Client: How does a small protein get a grip on a surface that mixes water-loving acidic side chains with exposed hydrophobic strand residues? That is the problem posed by this site on a DUF4329 domain-containing protein from Rhodobacterales.

The target sequence is: MLKFAKMAVTLTPLFVPVTVTAQSAEELALVKEIFAELNPQSIAENKEYCGYIGLDDDGNLAFSEPTPGDSDSCLADDPVNIQVITTSYHTHAAFSPDYSSELPSGADMEGDEEEGTDGWVATPGGRLWYIDTEDMTTRQICGIGCVPSDPNFVAGDNGIIEQSYSYDELVIKLEE

The starting minibinder is: RDVDGRPFSVRFSVNLDEQREILAEVAAEAGDGAPAAERRRLFARIFSERFEREGRPWEIVVR

The predicted pose of the binder on its target:
Amino acid sequence: MLKFAKMAVTLTPLFVPVTVTAQSAEELALVKEIFAELNPQSIAENKEYCGYIGLDDDGNLAFSEPTPGDSDSCLADDPVNIQVITTSYHTHAAFSPDYSSELPSGADMEGDEEEGTDGWVATPGGRLWYIDTEDMTTRQICGIGCVPSDPNFVAGDNGIIEQSYSYDELVIKLEE
Amino acid sequence: RDVDGRPFSVRFSVNLDEQREILAEVAAEAGDGAPAAERRRLFARIFSERFEREGRPWEIVVR
């Protein structure tokens, strides 16, 4: 009686794969490796770099060749080595007190949403952000110095930076 | 659905393990030496047919 009711319950979609945490763990390791090389280059040149992450033909995570941008924008080339795009990645160039570079921009979130990807952002302070375009939220995966940072970085210039923002909260923060 | 052999992204909770399962199905159907464009079309078809059959929301965005 009760045991059969429990069997029917197994059913909860214990595999509802809405969580991307396990998938993100593999991808997180790769993106940290990408940014360990790319963020110093982005800082030294004061240029954003951008690209895509996804699976190649063999089911291995790969990333596309980084495309150089300018100091505040980047438009990635189409990937050649990826069968299915998972996420975008980009950097925010060198530290400047004139920009709110320690956060993703509203345009970063809008661009990822338009492309049907989630996103990764590295900042001059060495923060790593994840953009979730299904929810239109962003969260700090790890804080200052998580990836190599700009030696000129000064904490506090963007005020208090929260661990996460919705899109609307981020736009409000960036207008401060 | 038709990606014309071009790179694309998929949405709505397709995790890497599920994508790998679909890649394996593509490999089995396409056979040796299938061009990348054909494999991409097969992936898009298998993915979309699975999600439609299961009533799951999905989207393909082609670059």
């Amino acid at each position: 009686m009760l045991k059969f009711a429990k069997m029917a319950v197994t059913l909860t979609p214990l595999f509802v794969p809405v969580t991307v945490t396990a998938q993100s763990a593999e991808e997180l390791a790769l993106v940290k490796e990408i940014f360990a090389e790319l963020n110093p280059q982005s800082i030294a040149e004061n240029k954003e770099y951008c690209g895509y992450i996804g699976l190649d033909d063999d089911g291995n995570l790969a990333f596309s060749e980084p495309t150089p941008g300018d100091s505040d924008s980047c438009l990635a080339d189409d990937p050649v080595n990826i069968q299915v795009i998972t996420t975008s990645y980009h950097t925010h160039a060198a530290f400047s007190p004139d920009y709110s570079s320690e956060l993703p921009s509203g345009a970063d979130m809008e661009g990822d949403e338009e492309e049907g990807t989630d996103g990764w952002v590295a900042t001059p302070g060495g923060r790593l952000w994840y953009i979730d375009t299904e929810d239109m939220t962003t969260r700090q995966i790890c804080g200052i110095g998580c990836v190599p940072s700009d030696p000129n970085f000064v904490a506090g210039d963007n005020g208090i930076i929260e661990q996460s923002y919705s899109y609307d909260e981020l736009v409000i923060k960036l207008e401060e | 659905r038709d990606v014309d052999g071009r790179p694309f992204s998929v949405r709505f909770s397709v995790n890497l393990d599920e994508q790998r399962e679909i890649l394996a199905e593509v490999a089995a159907e396409a056979g040796d030496g299938a061009p990348a464009a054909e494999r991409r079309r097969l992936f898009a078809r298998i993915f979309s047919e699975r999600f439609e059959r299961e009533g799951r929301p999905w989207e393909i965005v082609v670059r």

Consultant: The structures and every shift in binding we discuss are computed, with none measured. The binder's first strand pairs with the target through a backbone hydrogen bond from its F8 to target I85. Its helices cover target L55 and V84, while its arginines meet the surrounding carboxylates.

Client: What does P7F/R40F do? Binder P7 rests on target P79, and R40, in the second helix, hydrogen-bonds to the backbone of target I82.

Consultant: It scores far below the start, which remains the parent, the design each mutant is built on. No reliable bound arrangement emerges. Phenylalanine cannot donate arginine's hydrogen bond and may fit poorly in the proline's place, so either change could be responsible.

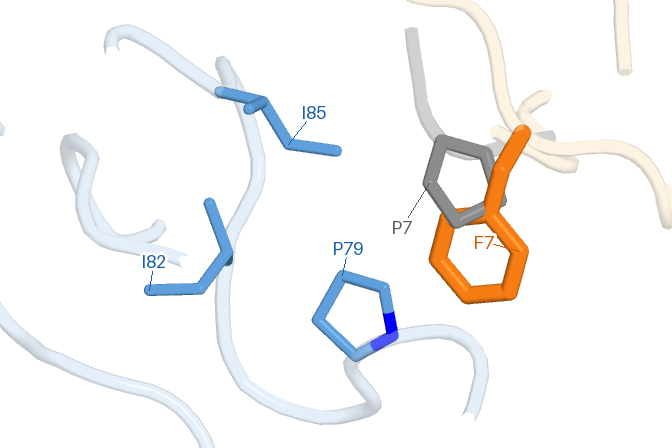
P7F near target P79, I82 and I85, with the old side chain gray, the new one orange and target residues blue. The close-ups each come from a single predicted structure, whose polar contacts are dashed; the text counts only contacts that most of the models share.

Client: And L23F? That leucine, in the binder's first helix, touches target L55.

Consultant: This mutant is less likely to bind, by the model, and its placement is uncertain. The rigid aromatic ring may be too bulky for the space beside L55.

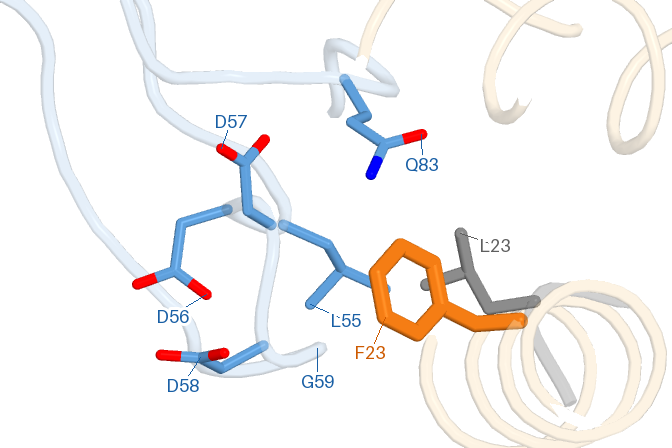
L23F beside target L55, D57, G59 and Q83.

Client: In S13R/R39K, the binder's loop serine starts out grazing target V18 and E134, and its second-helix arginine forms a salt bridge with target D57.

Consultant: The pair is expected to hurt, so the parent stays. Without a trustworthy complex, contacts cannot explain why, and this mutant alone cannot separate the changes.

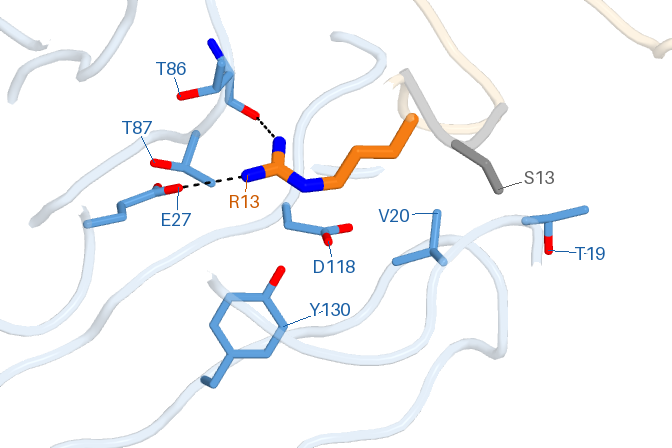
S13R with target T19, E27, D118 and Y130.

Client: What about Q19H, where a first-helix glutamine lies against target L55?

Consultant: That is a predicted loss, with no dependable docking to inspect. A histidine ring may adapt to this spot less readily than a flexible side chain.

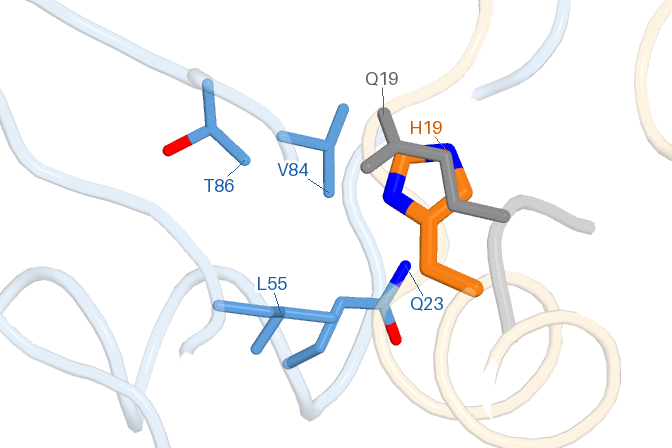
Q19H near target Q23, L55, V84 and T86.

Client: R63H replaces the binder's terminal arginine, which forms salt bridges with target D78 and E115, hydrogen-bonds to Y52 and the A76 backbone, and touches I85.

Consultant: It scores level with the parent and is not kept. Histidine gives up the salt bridges but lies against target Y52, I85 and E115, bonding to the E115 backbone, while binder F12 settles onto target E134. These contacts may compensate, or the salt bridges may be worth little in competition with water.

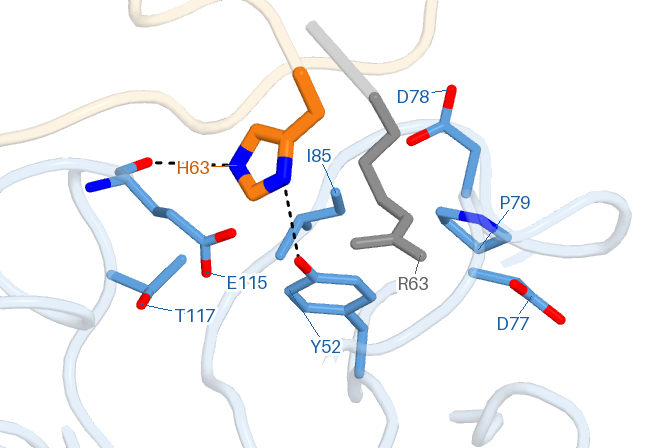
R63H among target Y52, D78, I85 and E115.

Client: How does F12A/R39K fare? Binder F12, in a loop, only brushes target E134, and R39 pairs with target D57.

Consultant: It scores above the start and becomes the parent. Lysine preserves the salt bridge, and alanine makes no lasting target contact. Removing a large hydrophobic ring with little to cover may help, though neither change is isolated. Since lysine is acceptable here, S13R becomes the likelier cause of the earlier predicted loss.

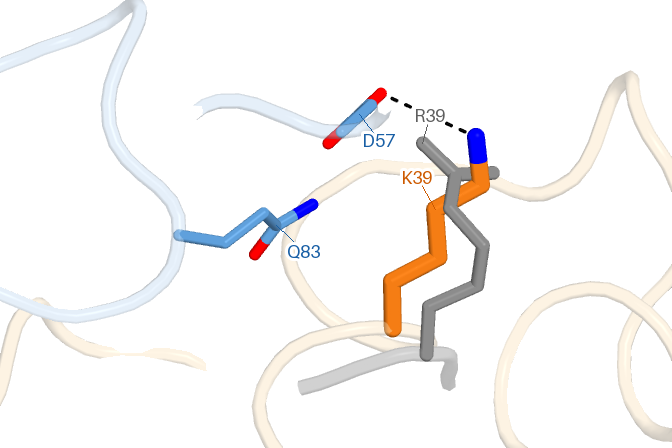
R39K beside target D57 and Q83.

Client: S13D/N15S alters the same binder loop. In this parent, S13 has no stable partner and N15 just reaches target Q23.

Consultant: A predicted gain, and both changes carry forward. D13 rests on target T19, while S15 has no persistent contact. The added contact may contribute, or these short polar residues may favor a loop shape that leads well into the first helix.

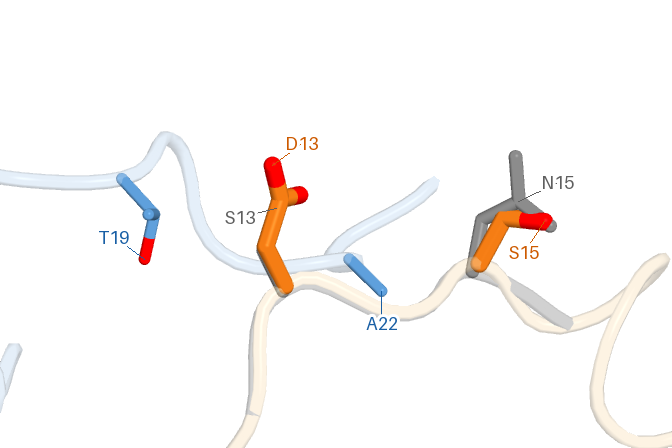
S13D/N15S near target T19 and A22, with the old binder laid onto the new pose.

Client: Take D13V/V62P. Binder D13 has that T19 contact, and V62, in the second strand, makes no regular contact with the target.

Consultant: The mutant is much less likely to bind, by the model. V13 meets target P17 and V18 instead, P62 remains unengaged, and binder V10 loses target V84. Proline lacks a backbone amide hydrogen and may distort the strand, although losing the aspartate could also matter.

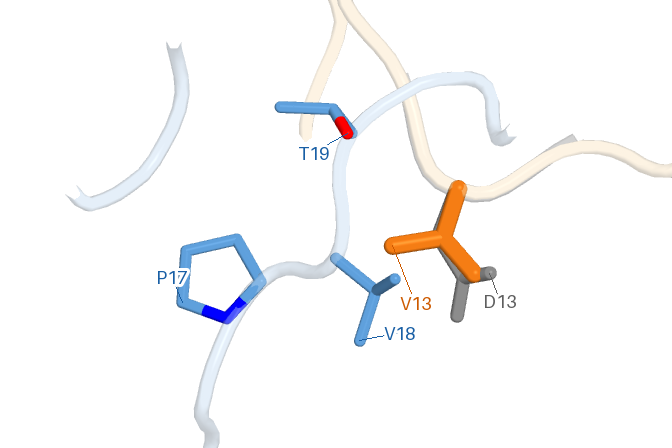
D13V beside target P17, V18 and T19.

Client: What happens with R1Y? The binder's first residue has no consistent target partner.

Consultant: Predicted binding is essentially unchanged, and R1 stays. Tyrosine finds no partner either, presumably because this end lies away from the interface.

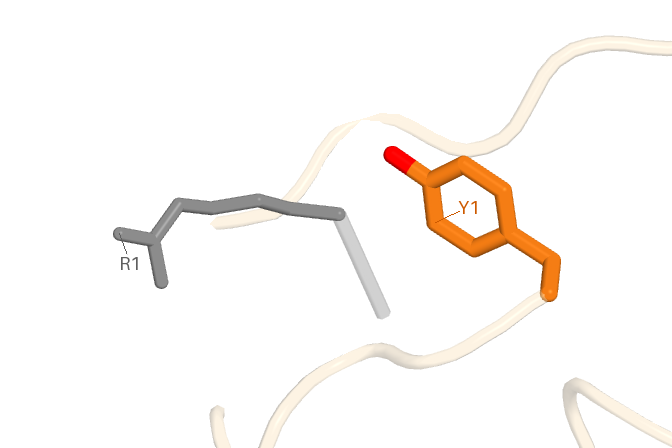
R1Y, with the old binder laid onto the new pose and no target residue close enough to draw.

Client: S9Y/V10A falls in the binder's first strand. S9 touches target I85 and hydrogen-bonds to the E115 and G116 backbone, while V10 leans on target V84.

Consultant: That brings a large predicted loss. Tyrosine lies against target G116 and T117 without serine's hydrogen bonds, and alanine no longer reaches V84. Binder F8 also loses its V84 contact and its backbone bond to I85. A bulky tyrosine may pry the paired strands apart, though the alanine could share the blame.

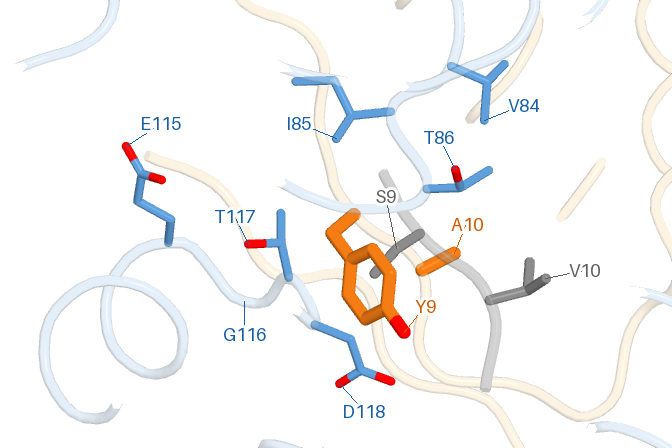
S9Y/V10A along target V84, I85, E115, G116 and T117.

Client: And L23V? In the current parent, this binder leucine contacts target L55 and Q83.

Consultant: It scores far above the parent and takes its place. Valine keeps both contacts and adds target D57 and G59. Binder K39 now nestles against D57, F43 reaches Q83, and R11 bonds to the target's E113 backbone, although V10 loses V84. A shorter side chain touching more of the target suggests that the helices can seat more closely, which also fits the predicted loss with phenylalanine.

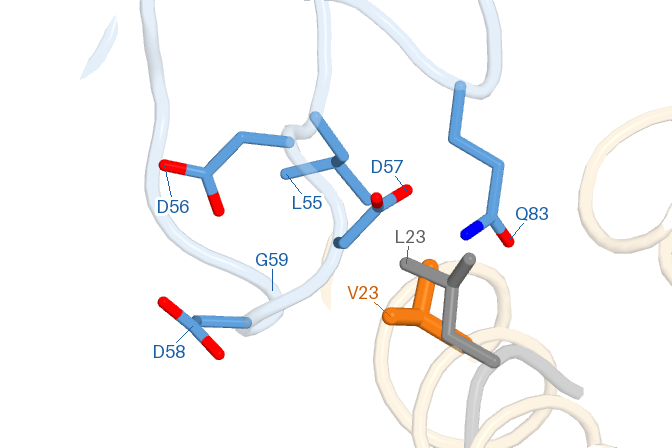
L23V among target L55, D57, G59 and Q83.

Client: V23S puts serine where that valine meets target L55, D57, G59 and Q83. What follows?

Consultant: It is expected to hurt badly, so valine stays. Serine hydrogen-bonds to Q83 and binder V10 regains target V84, but the packing at position 23 disappears. Small size alone seems insufficient: the site apparently needs nonpolar surface, and a hydroxyl that bonds just as well to water offers little in return.

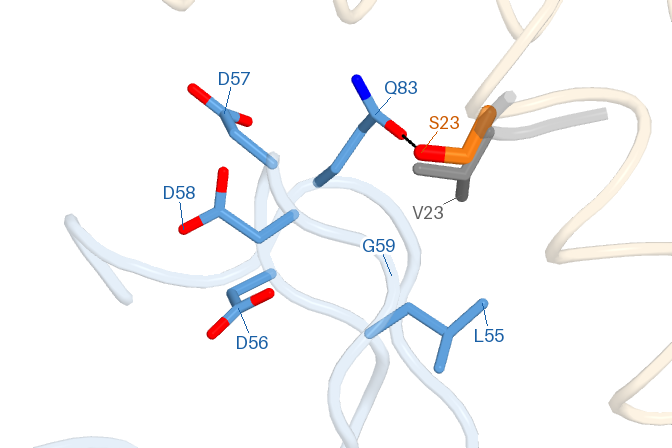
V23S among target L55, D57, G59 and Q83.

Client: Consider D17A/F43V. Binder D17, in the first helix, has no settled target contact, and F43, in the second, covers target Q83 and V84.

Consultant: This mutant scores far below the parent and cannot be placed with confidence. Valine probably cannot fill the space the ring occupies, and it suits helices less well. An indirect effect of D17A remains possible.

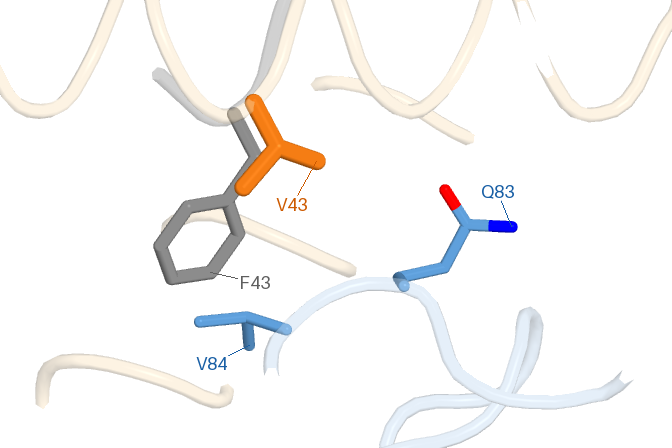
F43V next to target Q83 and V84.

Client: What of R40S? Binder R40 now hydrogen-bonds to the backbone of target P79 and I82 and lies along Q83.

Consultant: The predicted loss is large, and no convincing complex results. Serine is probably too short to reach the backbone carbonyls of that target loop. This single change shows that the model depends on R40, so losing it could be enough to explain P7F/R40F too.

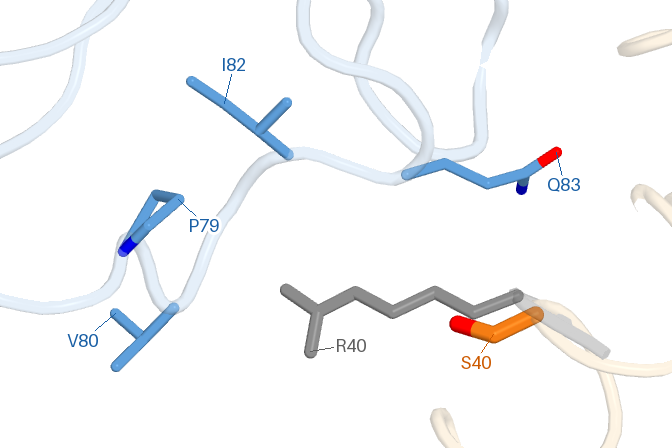
R40S near target P79, I82 and Q83, with the mutant laid onto the parent's pose.

Client: How about Q19L/K39R? Binder Q19 now skims target L55, V84 and T86, and K39 sits against target D57 in a salt bridge.

Consultant: It is about as likely to bind as the parent, by the model, and is not adopted. Leucine grazes L55 and T86, and arginine maintains the D57 pairing. Binder R63 loses its bonds to target A76 and D78 while settling against E115. Either positive residue seems to serve at position 39.

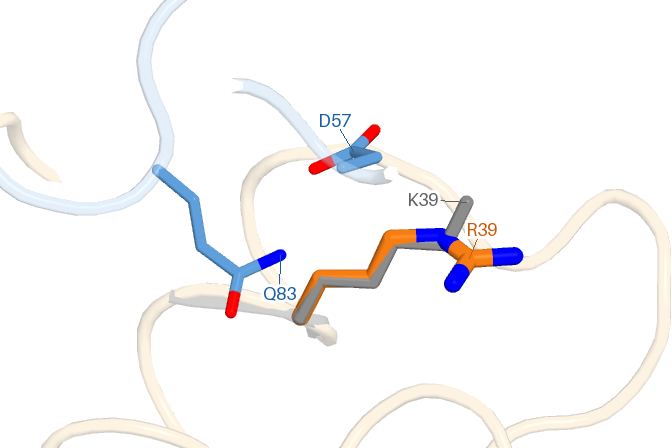
K39R beside target D57 and Q83, with the old binder laid onto the new pose.

Client: Q19L/W58Y replaces the same lightly touching glutamine, plus a binder loop tryptophan with no sustained target contact.

Consultant: Neither a gain nor a loss is predicted, so the parent stands. Leucine again brushes target L55 and T86, tyrosine finds no partner, and binder V10 recovers target V84. Extra hydrophobicity at position 19 seems to buy little, perhaps because so little is buried.

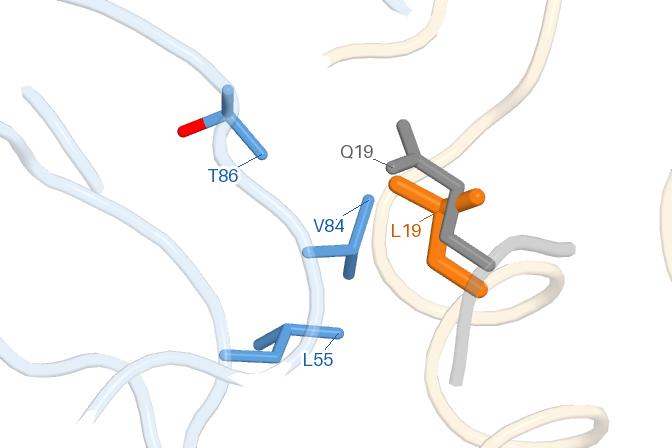
Q19L near target L55, V84 and T86.

Client: Which design comes out best overall?

Consultant: The one carrying F12A/S13D/N15S/L23V/R39K, which scores far above the start and has a confidently predicted interface.

Its sequence is: RDVDGRPFSVRADVSLDEQREIVAEVAAEAGDGAPAAEKRRLFARIFSERFEREGRPWEIVVR

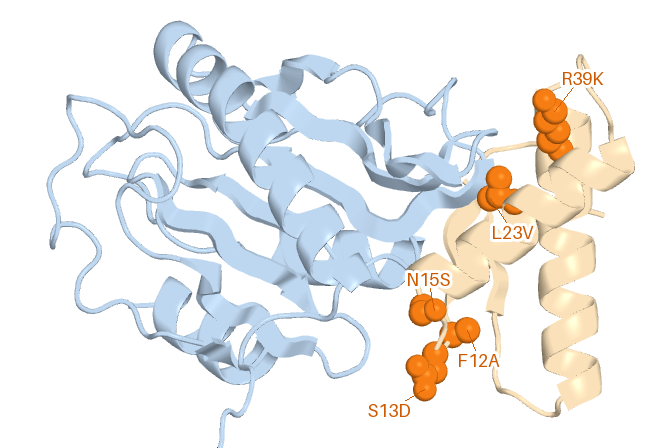
The whole final complex, with the target pale blue, the binder pale orange and side chains that differ from the start as orange spheres.

Client: So what does this target want from a binder?

Consultant: The predictions favor a compact hydrophobic side chain at binder position 23, with valine against target L55 and Q83 ahead of leucine, phenylalanine or serine. They favor arginine at 40 to reach the target's loop backbone and, on evidence from paired changes, a large ring at 43 and serine at 9 beside an intact pairing of binder F8 with target I85.

Lysine or arginine at 39 can meet target D57, and the binder loop does best with A12, D13 and S15, though their separate roles are unresolved. Binder L16 covers target L55 and L61, R20 pairs with target E26, and R11 bonds to target E113 and T133, but no mutant tests them. Binder positions 1, 58 and 63 tolerate the replacements tried.

The predictions argue against bulk or polarity at 23, losing arginine at 40 and histidine at 19. Less certainly, they also disfavor arginine at 13, a bulky residue at 9 and proline in the second strand.